# Fitting a nanobody to a pyrophosphokinase surface

A tyrosine at the end of a helix, with loops and a short stretch of strand beside it, marks the site considered here. The target is 2-amino-4-hydroxy-6-hydroxymethyldihydropteridine pyrophosphokinase from Planctomycetaceae, and the binder is a nanobody. Every structure and binding outcome below is computed rather than measured.

Target sequence: MLPPSKNRAFLSLGSNIEPDQNLRRAVELLQAYGDVVAVSSAWQSAPVGDTDQANFINAAVLLETPLSAEELKQTAMAQIETDLKRVRDPQNKNAARTIDLDLSLFNDDVLVLDGRTIPDEDILKRPFVAIPLAELEPGYLHPMEKVTLEEIAQRFTLSEWGMVRDVEITLE

Starting nanobody: QLQLVESGGGLVQAGGSLRLSCTASGSWRLAGWFRQGPGKEREFVAYIVAIGDSTYYADSVKGRFTISRDNAKNTLYLQMNSLKSEDTAVYYCAAIAAPRSAEFVWGKGTRVTVSS

Predicted starting complex, target first:
Amino acid sequence: MLPPSKNRAFLSLGSNIEPDQNLRRAVELLQAYGDVVAVSSAWQSAPVGDTDQANFINAAVLLETPLSAEELKQTAMAQIETDLKRVRDPQNKNAARTIDLDLSLFNDDVLVLDGRTIPDEDILKRPFVAIPLAELEPGYLHPMEKVTLEEIAQRFTLSEWGMVRDVEITLE
Amino acid sequence: QLQLVESGGGLVQAGGSLRLSCTASGSWRLAGWFRQGPGKEREFVAYIVAIGDSTYYADSVKGRFTISRDNAKNTLYLQMNSLKSEDTAVYYCAAIAAPRSAEFVWGKGTRVTVSS
């Protein structure tokens, strides 16, 4: 039996440096790796803590691709972050970012890549991950929790997190 | 329908070099090479993204193999240097077609044999 030739990758995106430009460019670059079949709204959230940083903007993309989860992480995601000149600071995980791409879900799989789990644990912990993903496919059944993304997203109170849909950013 | 035609395979001694070619009949967004050794599963080797010409390599070939393209001829190249017996495989060109596809199109493959 031949392996499946088409995978469904749910990618989470974030930016707080020129997010309109950087998020749109990331979505454009992802199209080289398959078919972008859905894109969420852009969501603002209040900066965490007492920072003067601009609001973080989060979104999600559903990519259909022949690439495996490992190939996506090691090639597409790494290359797009490099192309958009992401600077990682290992001493500060909350540093400002031109772009942050994470693989949050892959098919119905439960995986570990580079010490990180898929499904992404942040789906259950952070509305700026859960809500954009729920927009892509609200009925998606979380393979471990056995609840839908919509049900997960509804657990959060948007005002508590300062979350607002950014109507000025269109991700196409 | 995008078609891919590989060439350049053959027999080469360990430590030697070989260049594979893959000519595409149409536009692609990502293209590269996979290989399948005897009794092994098909594995990724290298690819190039059409926009920006970004490249990526499997760890087993980094520093030895170079992927490149000639846009005028719509052709990919895989320059293989410092060949090892472990590089013996059928090498397949693969591409994600433009403007829209979520699947690889595959060539028929070209055989590379590295003798010790």
């Amino acid at each position: 039996m031949l392996p499946p030739s088409k995978n469904r990758a749910f990618l989470s995106l974030g930016s707080n440096i020129e997010p309109d430009q950087n998020l749109r460019r990331a979505v454009e670059l992802l199209q080289a790796y398959g078919d972008v079949v859905a894109v969420s709204s852009a969501w603002q959230s209040a900066p965490v803590g007492d920072t003067d940083q601009a609001n973080f903007i989060n979104a999600a993309v559903l990519l259909e691709t022949p690439l495996s989860a490992e190939e996506l992480k090691q090639t597409a995601m790494a290359q797009i972050e490099t192309d958009l000149k992401r600077v990682r600071d290992p001493q500060n995980k909350n540093a400002a970012r031109t772009i942050d791409l994470d693989l949050s879900l892959f098919n119905d799989d439960v995986l570990v890549l580079d010490g990180r789990t898929i499904p992404d644990e942040d789906i259950l912990k952070r509305p700026f991950v859960a809500i954009p993903l729920a927009e892509l496919e609200p009925g998606y059944l979380h393979p471990m929790e056995k609840v839908t993304l919509e049900e997960i997203a509804q657990r959060f109170t948007l005002s508590e997190w300062g979350m607002v849909r950014d109507v000025e950013i269109t991700l196409e | 329908q995008l078609q891919l035609v590989e060439s350049g395979g053959g027999l080469v001694q360990a430590g030697g070099s070989l260049r594979l070619s893959c000519t595409a009949s149409g536009s692609w967004r990502l293209a590269g090479w996979f290989r399948q050794g005897p009794g092994k599963e098909r594995e990724f080797v290298a690819y190039i993204v059409a926009i920006g010409d970004s490249t990526y390599y499997a760890d087993s070939v980094k520093g030895r193999f170079t992927i490149s393209r000639d846009n005028a001829k719509n052709t990919l190249y895989l320059q293989m240097n410092s060949l090892k017996s472990e590089d013996t495989a059928v090498y397949y060109c693969a591409a994600i077609a433009a403007p829209r596809s979520a699947e690889f199109v595959w060539g028929k493959g070209t055989r590379v044999t590295v003798s010790s």

Numbering runs sequentially along each chain, without an antibody scheme. At the start, the target's tyrosine, Y33, is met by binder L30, Y47, V49 and I96. Each variant mutates the binder and is compared with the baseline, the best design so far.

## Around target K6, E64 and the Y33 helix

What does A102H, in the binder's CDR3 loop, do?

Prediction: The variant is predicted to bind far worse. A102 rests against target K6 and E64, and with histidine there the nanobody cannot be placed reliably. A ring may need more room than this spot offers.

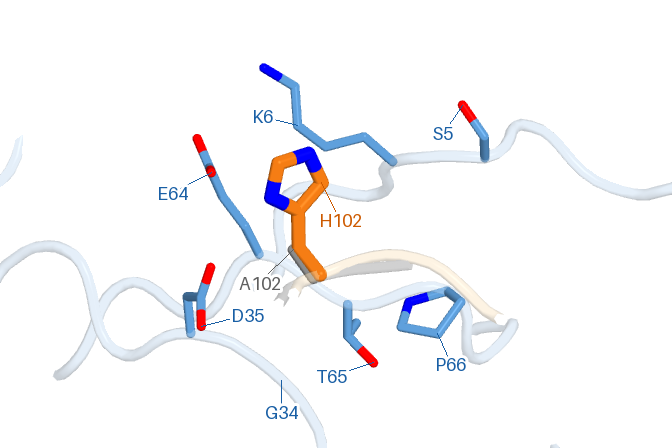
A102H near target K6 and E64, with the old side chain gray, the new one orange and target residues blue. The close-ups each come from a single predicted structure, whose polar contacts are dashed; the description keeps to bonds found in a majority of the models.

How does A102Q compare with the baseline?

Prediction: It is strongly disfavored by the calculation. Again no dependable binding mode emerges. Glutamine is flexible and could hydrogen-bond with target K6 or E64, so its size is the likelier obstacle.

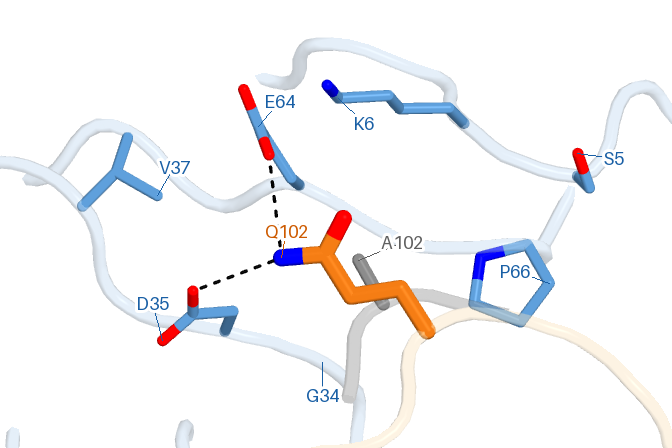
A102Q beside target K6, D35 and E64.

What follows from R29K, in CDR1?

Prediction: Predicted binding is improved, and R29K joins the baseline. Like arginine, lysine hydrogen-bonds to the backbone of target Q31 and G34 and lies against A32. A positive donor suits the exposed carbonyls at a helix end. Elsewhere, binder Y47 gains contact with target L67 and binder E103 with target K6, while binder R100 loses its packing against target D35 but keeps the salt bridge. The benefit may come from this resettling.

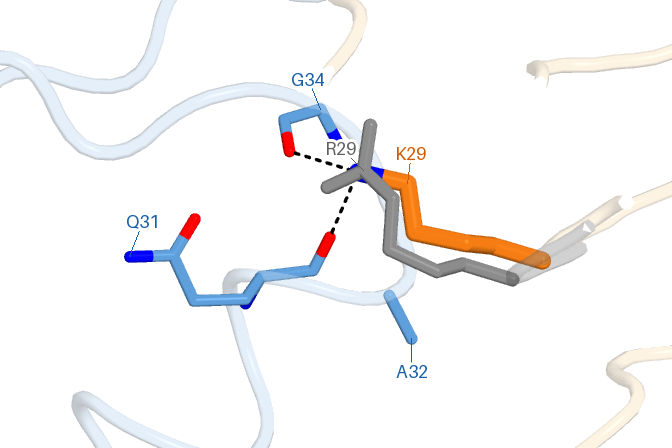
R29K with target Q31, A32 and G34.

What happens with L30D+Y56F?

Prediction: The pair comes out far behind. In the baseline, binder L30 covers target Y33, while binder Y56 now touches target T75 and hydrogen-bonds to Q79. The variant has no trustworthy placement. Putting a carboxylate against an aromatic ring is plausibly costly, but removing the Y56 hydroxyl could also contribute.

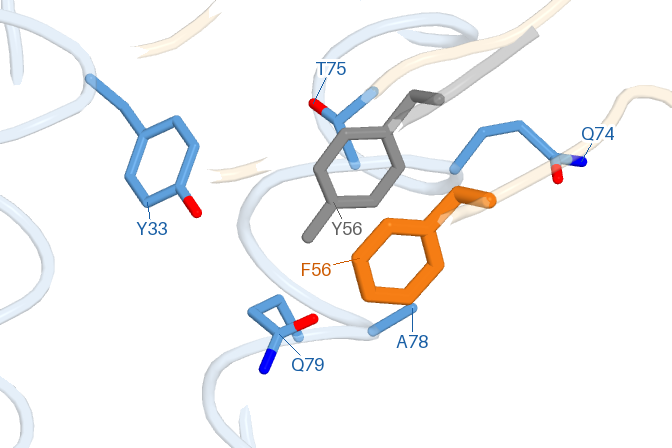
Y56F near target Y33, T75 and Q79.

## The D35 strand and the T75 helix

What is the effect of R100L, in CDR3?

Prediction: Predicted binding is reduced. Arginine forms a salt bridge with target D35, whereas leucine only grazes that residue and offers it no countercharge.

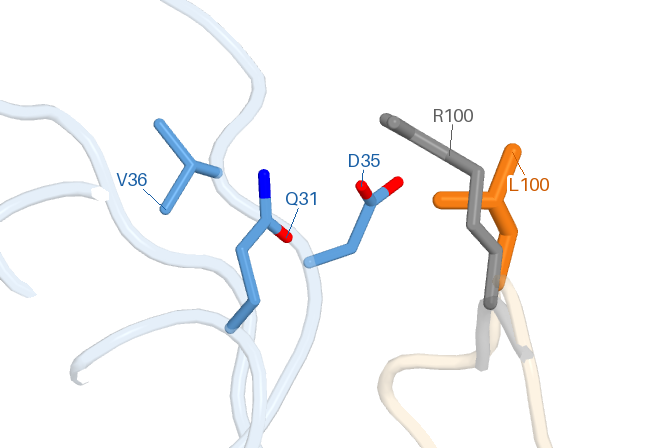
R100L beside target D35 and V36.

How does A102L fare?

Prediction: It is predicted to bind far worse. Alanine's fit against target K6 and E64 gives way to an uncertain placement. Polar and nonpolar replacements behave alike, which again suggests crowding.

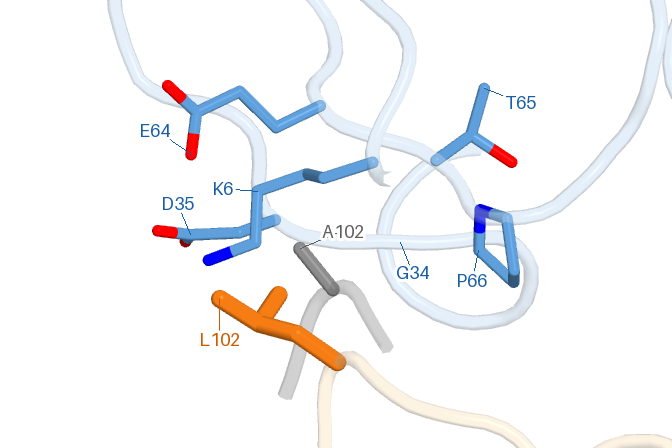
A102L among target K6, E64 and P66.

Where does Y47S+I96V land?

Prediction: It falls far behind the baseline. Binder Y47, in the framework, contacts target L67 and T75 and hydrogen-bonds to the latter, while serine scarcely reaches T75. At binder position 96, valine keeps target P66 but loses Y33. Both mutations thin the packing, and their effects cannot be separated.

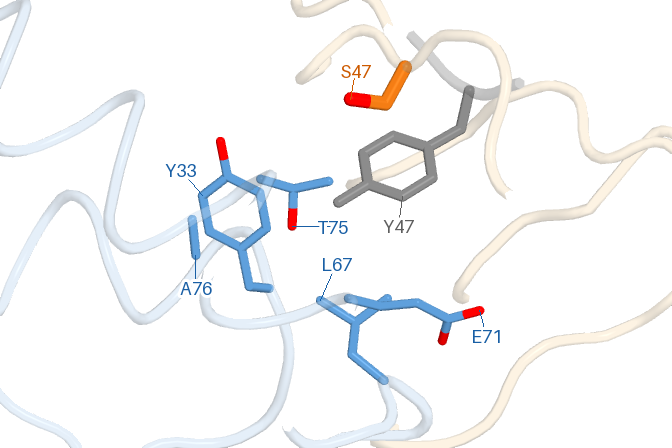
Y47S with target Y33, L67 and T75.

What does R100I do?

Prediction: It is disfavored by the calculation. Isoleucine does lie against target D35, but cannot replace the salt bridge. Together with R100L, this suggests that charge matters more here than simple contact.

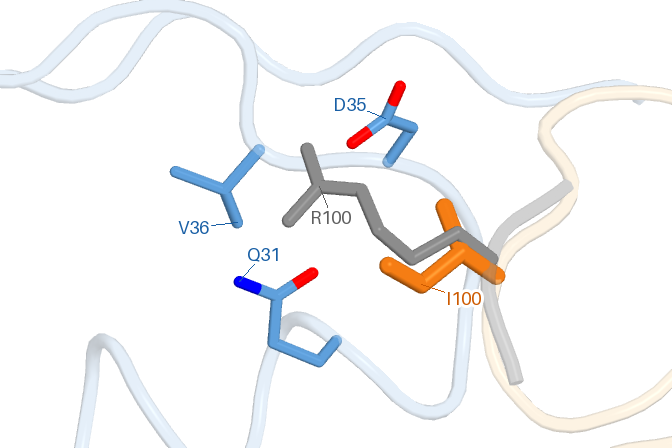
R100I near target Q31, D35 and V36.

What about Y47H?

Prediction: Predicted binding is essentially unchanged, and the baseline keeps tyrosine. Histidine stays against target T75 but gives up the hydrogen bond and the contact with L67. A ring over T75 may supply most of what this position needs.

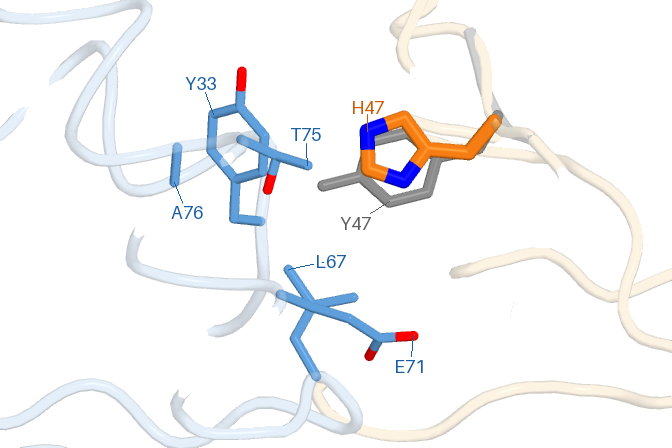
Y47H beside target L67, E71 and T75.

## Either side of target G34

How does the calculation treat K29W?

Prediction: The variant is strongly disfavored. No convincing complex is modelled. Tryptophan is bulky and uncharged, and probably cannot reproduce lysine's hydrogen bonds to the backbone of target Q31 and G34.

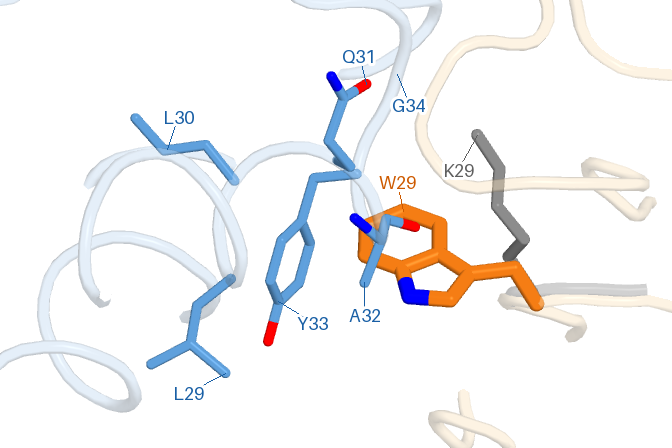
K29W laid onto the earlier design's pose, with target Q31, A32 and G34.

What comes of S101T+A102V?

Prediction: Predicted binding is greatly reduced. Binder S101 only brushes target G34 and D35, and threonine makes no lasting contact. Valine keeps target K6 and E64 and also reaches D35, while binder R100 loses its salt bridge to D35 and binder E103 leaves K6. Valine may be displacing its neighbors, in keeping with the other mutations at 102, though S101T could share the responsibility.

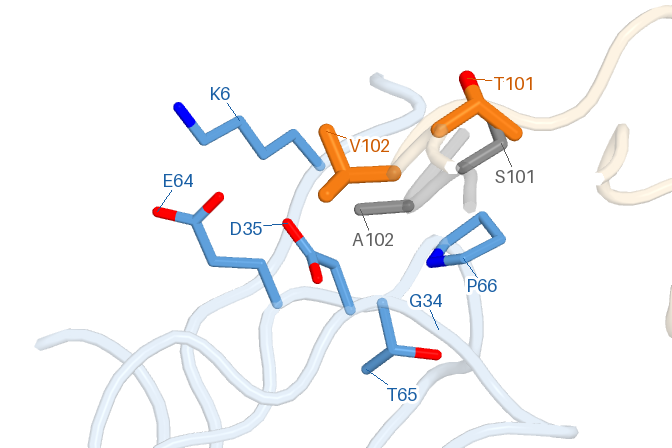
S101T+A102V with target K6, G34, D35 and E64.

## The helical face from target E71 to Q79

What is the result of Y47F+P99K?

Prediction: The pair comes out ahead, and both mutations enter the baseline. Phenylalanine retains target L67 and T75 without the hydrogen bond. Neither proline nor lysine at binder position 99 touches the target consistently. Binder R42 gains a salt bridge with target E71 and binder F44 settles against target Q74 and T75, while binder S54 loses its packing with target Q79. The framework seems to sit more closely on this helix, but neither mutation can be credited alone.

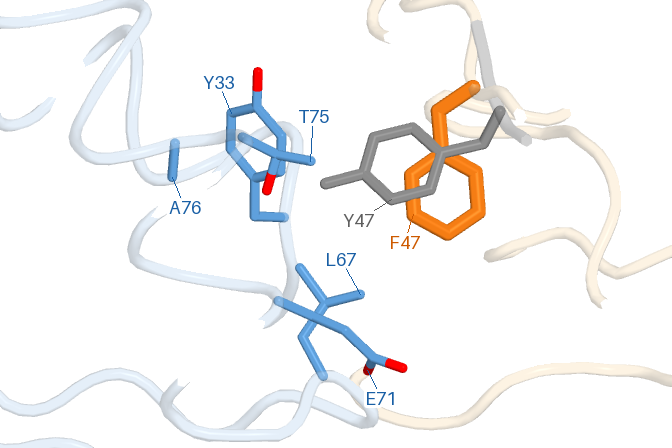
Y47F near target L67, E71 and T75.

What happens with Y56L, at the edge of CDR2?

Prediction: It is predicted to bind better and becomes the baseline. Leucine gives up the hydrogen bond to target Q79, stays against T75 and Q79, and newly reaches Y33. Binder F47 loses target L67. Nonpolar cover for Y33 appears to outweigh these losses.

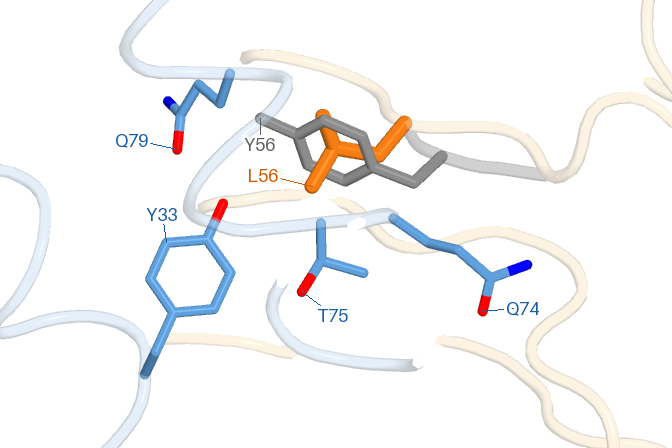
Y56L with target Y33, T75 and Q79.

## The edges of the site

What does E103F, in CDR3, change?

Prediction: It comes out about level and is not carried forward. Glutamate only skims target K6 and P66, whereas phenylalanine lies along S5 and K6. Meanwhile binder Y92 loses target L2, so one contact may simply be traded for another.

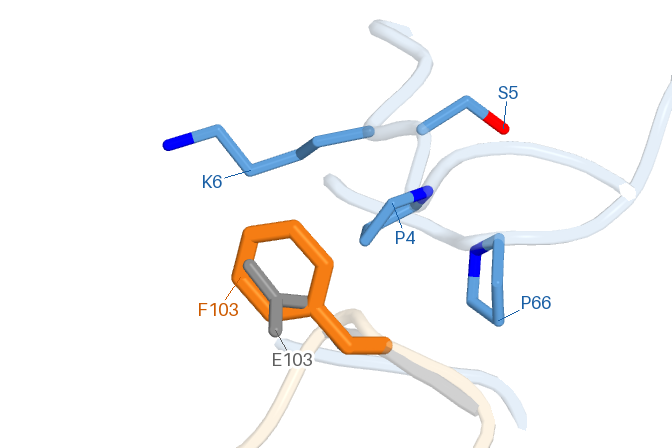
E103F beside target S5, K6 and P66.

How does K29V+S101N fare?

Prediction: It is predicted to bind far worse. The nanobody's position becomes uncertain. Valine's side chain cannot donate lysine's hydrogen bonds to target Q31 and G34, while binder S101 has only faint contact with target G34 and D35 to lose. Given K29W, position 29 is the likelier cause, although this pair does not isolate it.

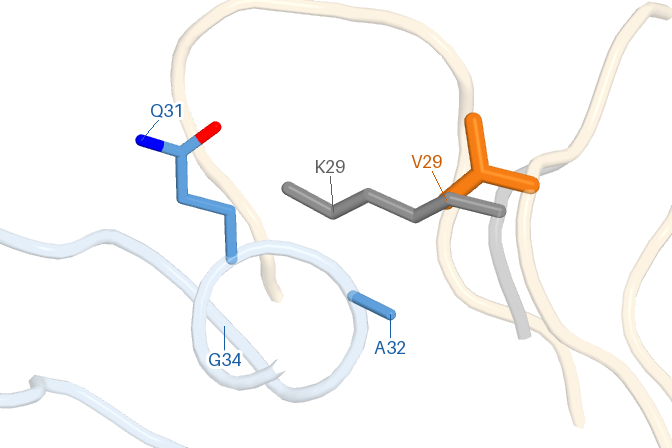
K29V laid onto the earlier design's pose, near target Q31, A32 and G34.

What is the effect of S54K, in CDR2?

Prediction: Predicted binding is about the same, so serine stays. Serine hardly reaches target Q79 and D83, while lysine forms a salt bridge with D83. The cost of desolvating and ordering a flexible side chain may cancel the attraction.

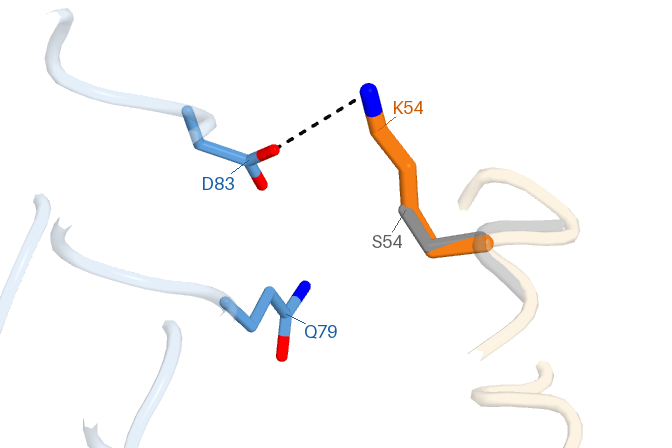
S54K with target Q79 and D83.

## The whole interface

The best design is R29K+Y47F+Y56L+P99K. It is predicted to bind far better than the starting nanobody, and its interface is modelled with confidence.

Final sequence: QLQLVESGGGLVQAGGSLRLSCTASGSWKLAGWFRQGPGKEREFVAFIVAIGDSTLYADSVKGRFTISRDNAKNTLYLQMNSLKSEDTAVYYCAAIAAKRSAEFVWGKGTRVTVSS

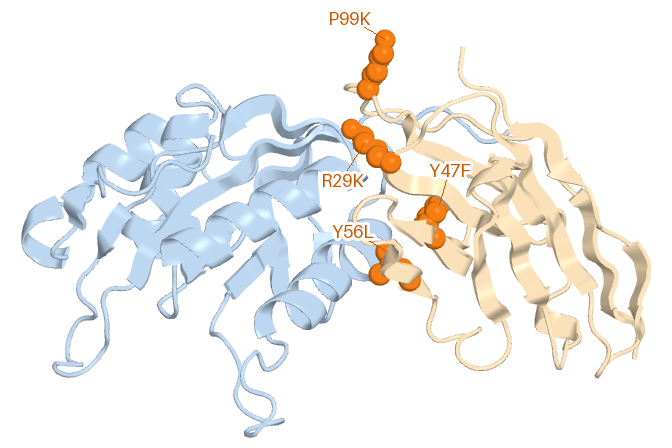
The final complex, with the target pale blue, the binder pale orange and the side chains that differ from the start as orange spheres.

The predictions favor nonpolar cover over target Y33 and T75, supplied by binder L30, L56 and I96 and by a ring at position 47 that needs no hydroxyl. The evidence for L30 and I96 comes only from paired mutations. Binder F44, F104 and W106 extend the packing and binder R42 pairs with target E71, though no variant tests these positions.

Around that center, the predictions favor lysine at binder position 29 for the backbone of target Q31 and G34, arginine at 100 for target D35, and a small alanine at 102 against target K6 and E64. They disfavor larger side chains at 102 and hydrophobic replacements at 29 or 100, and they are indifferent to the extra contacts tried at 54 and 103.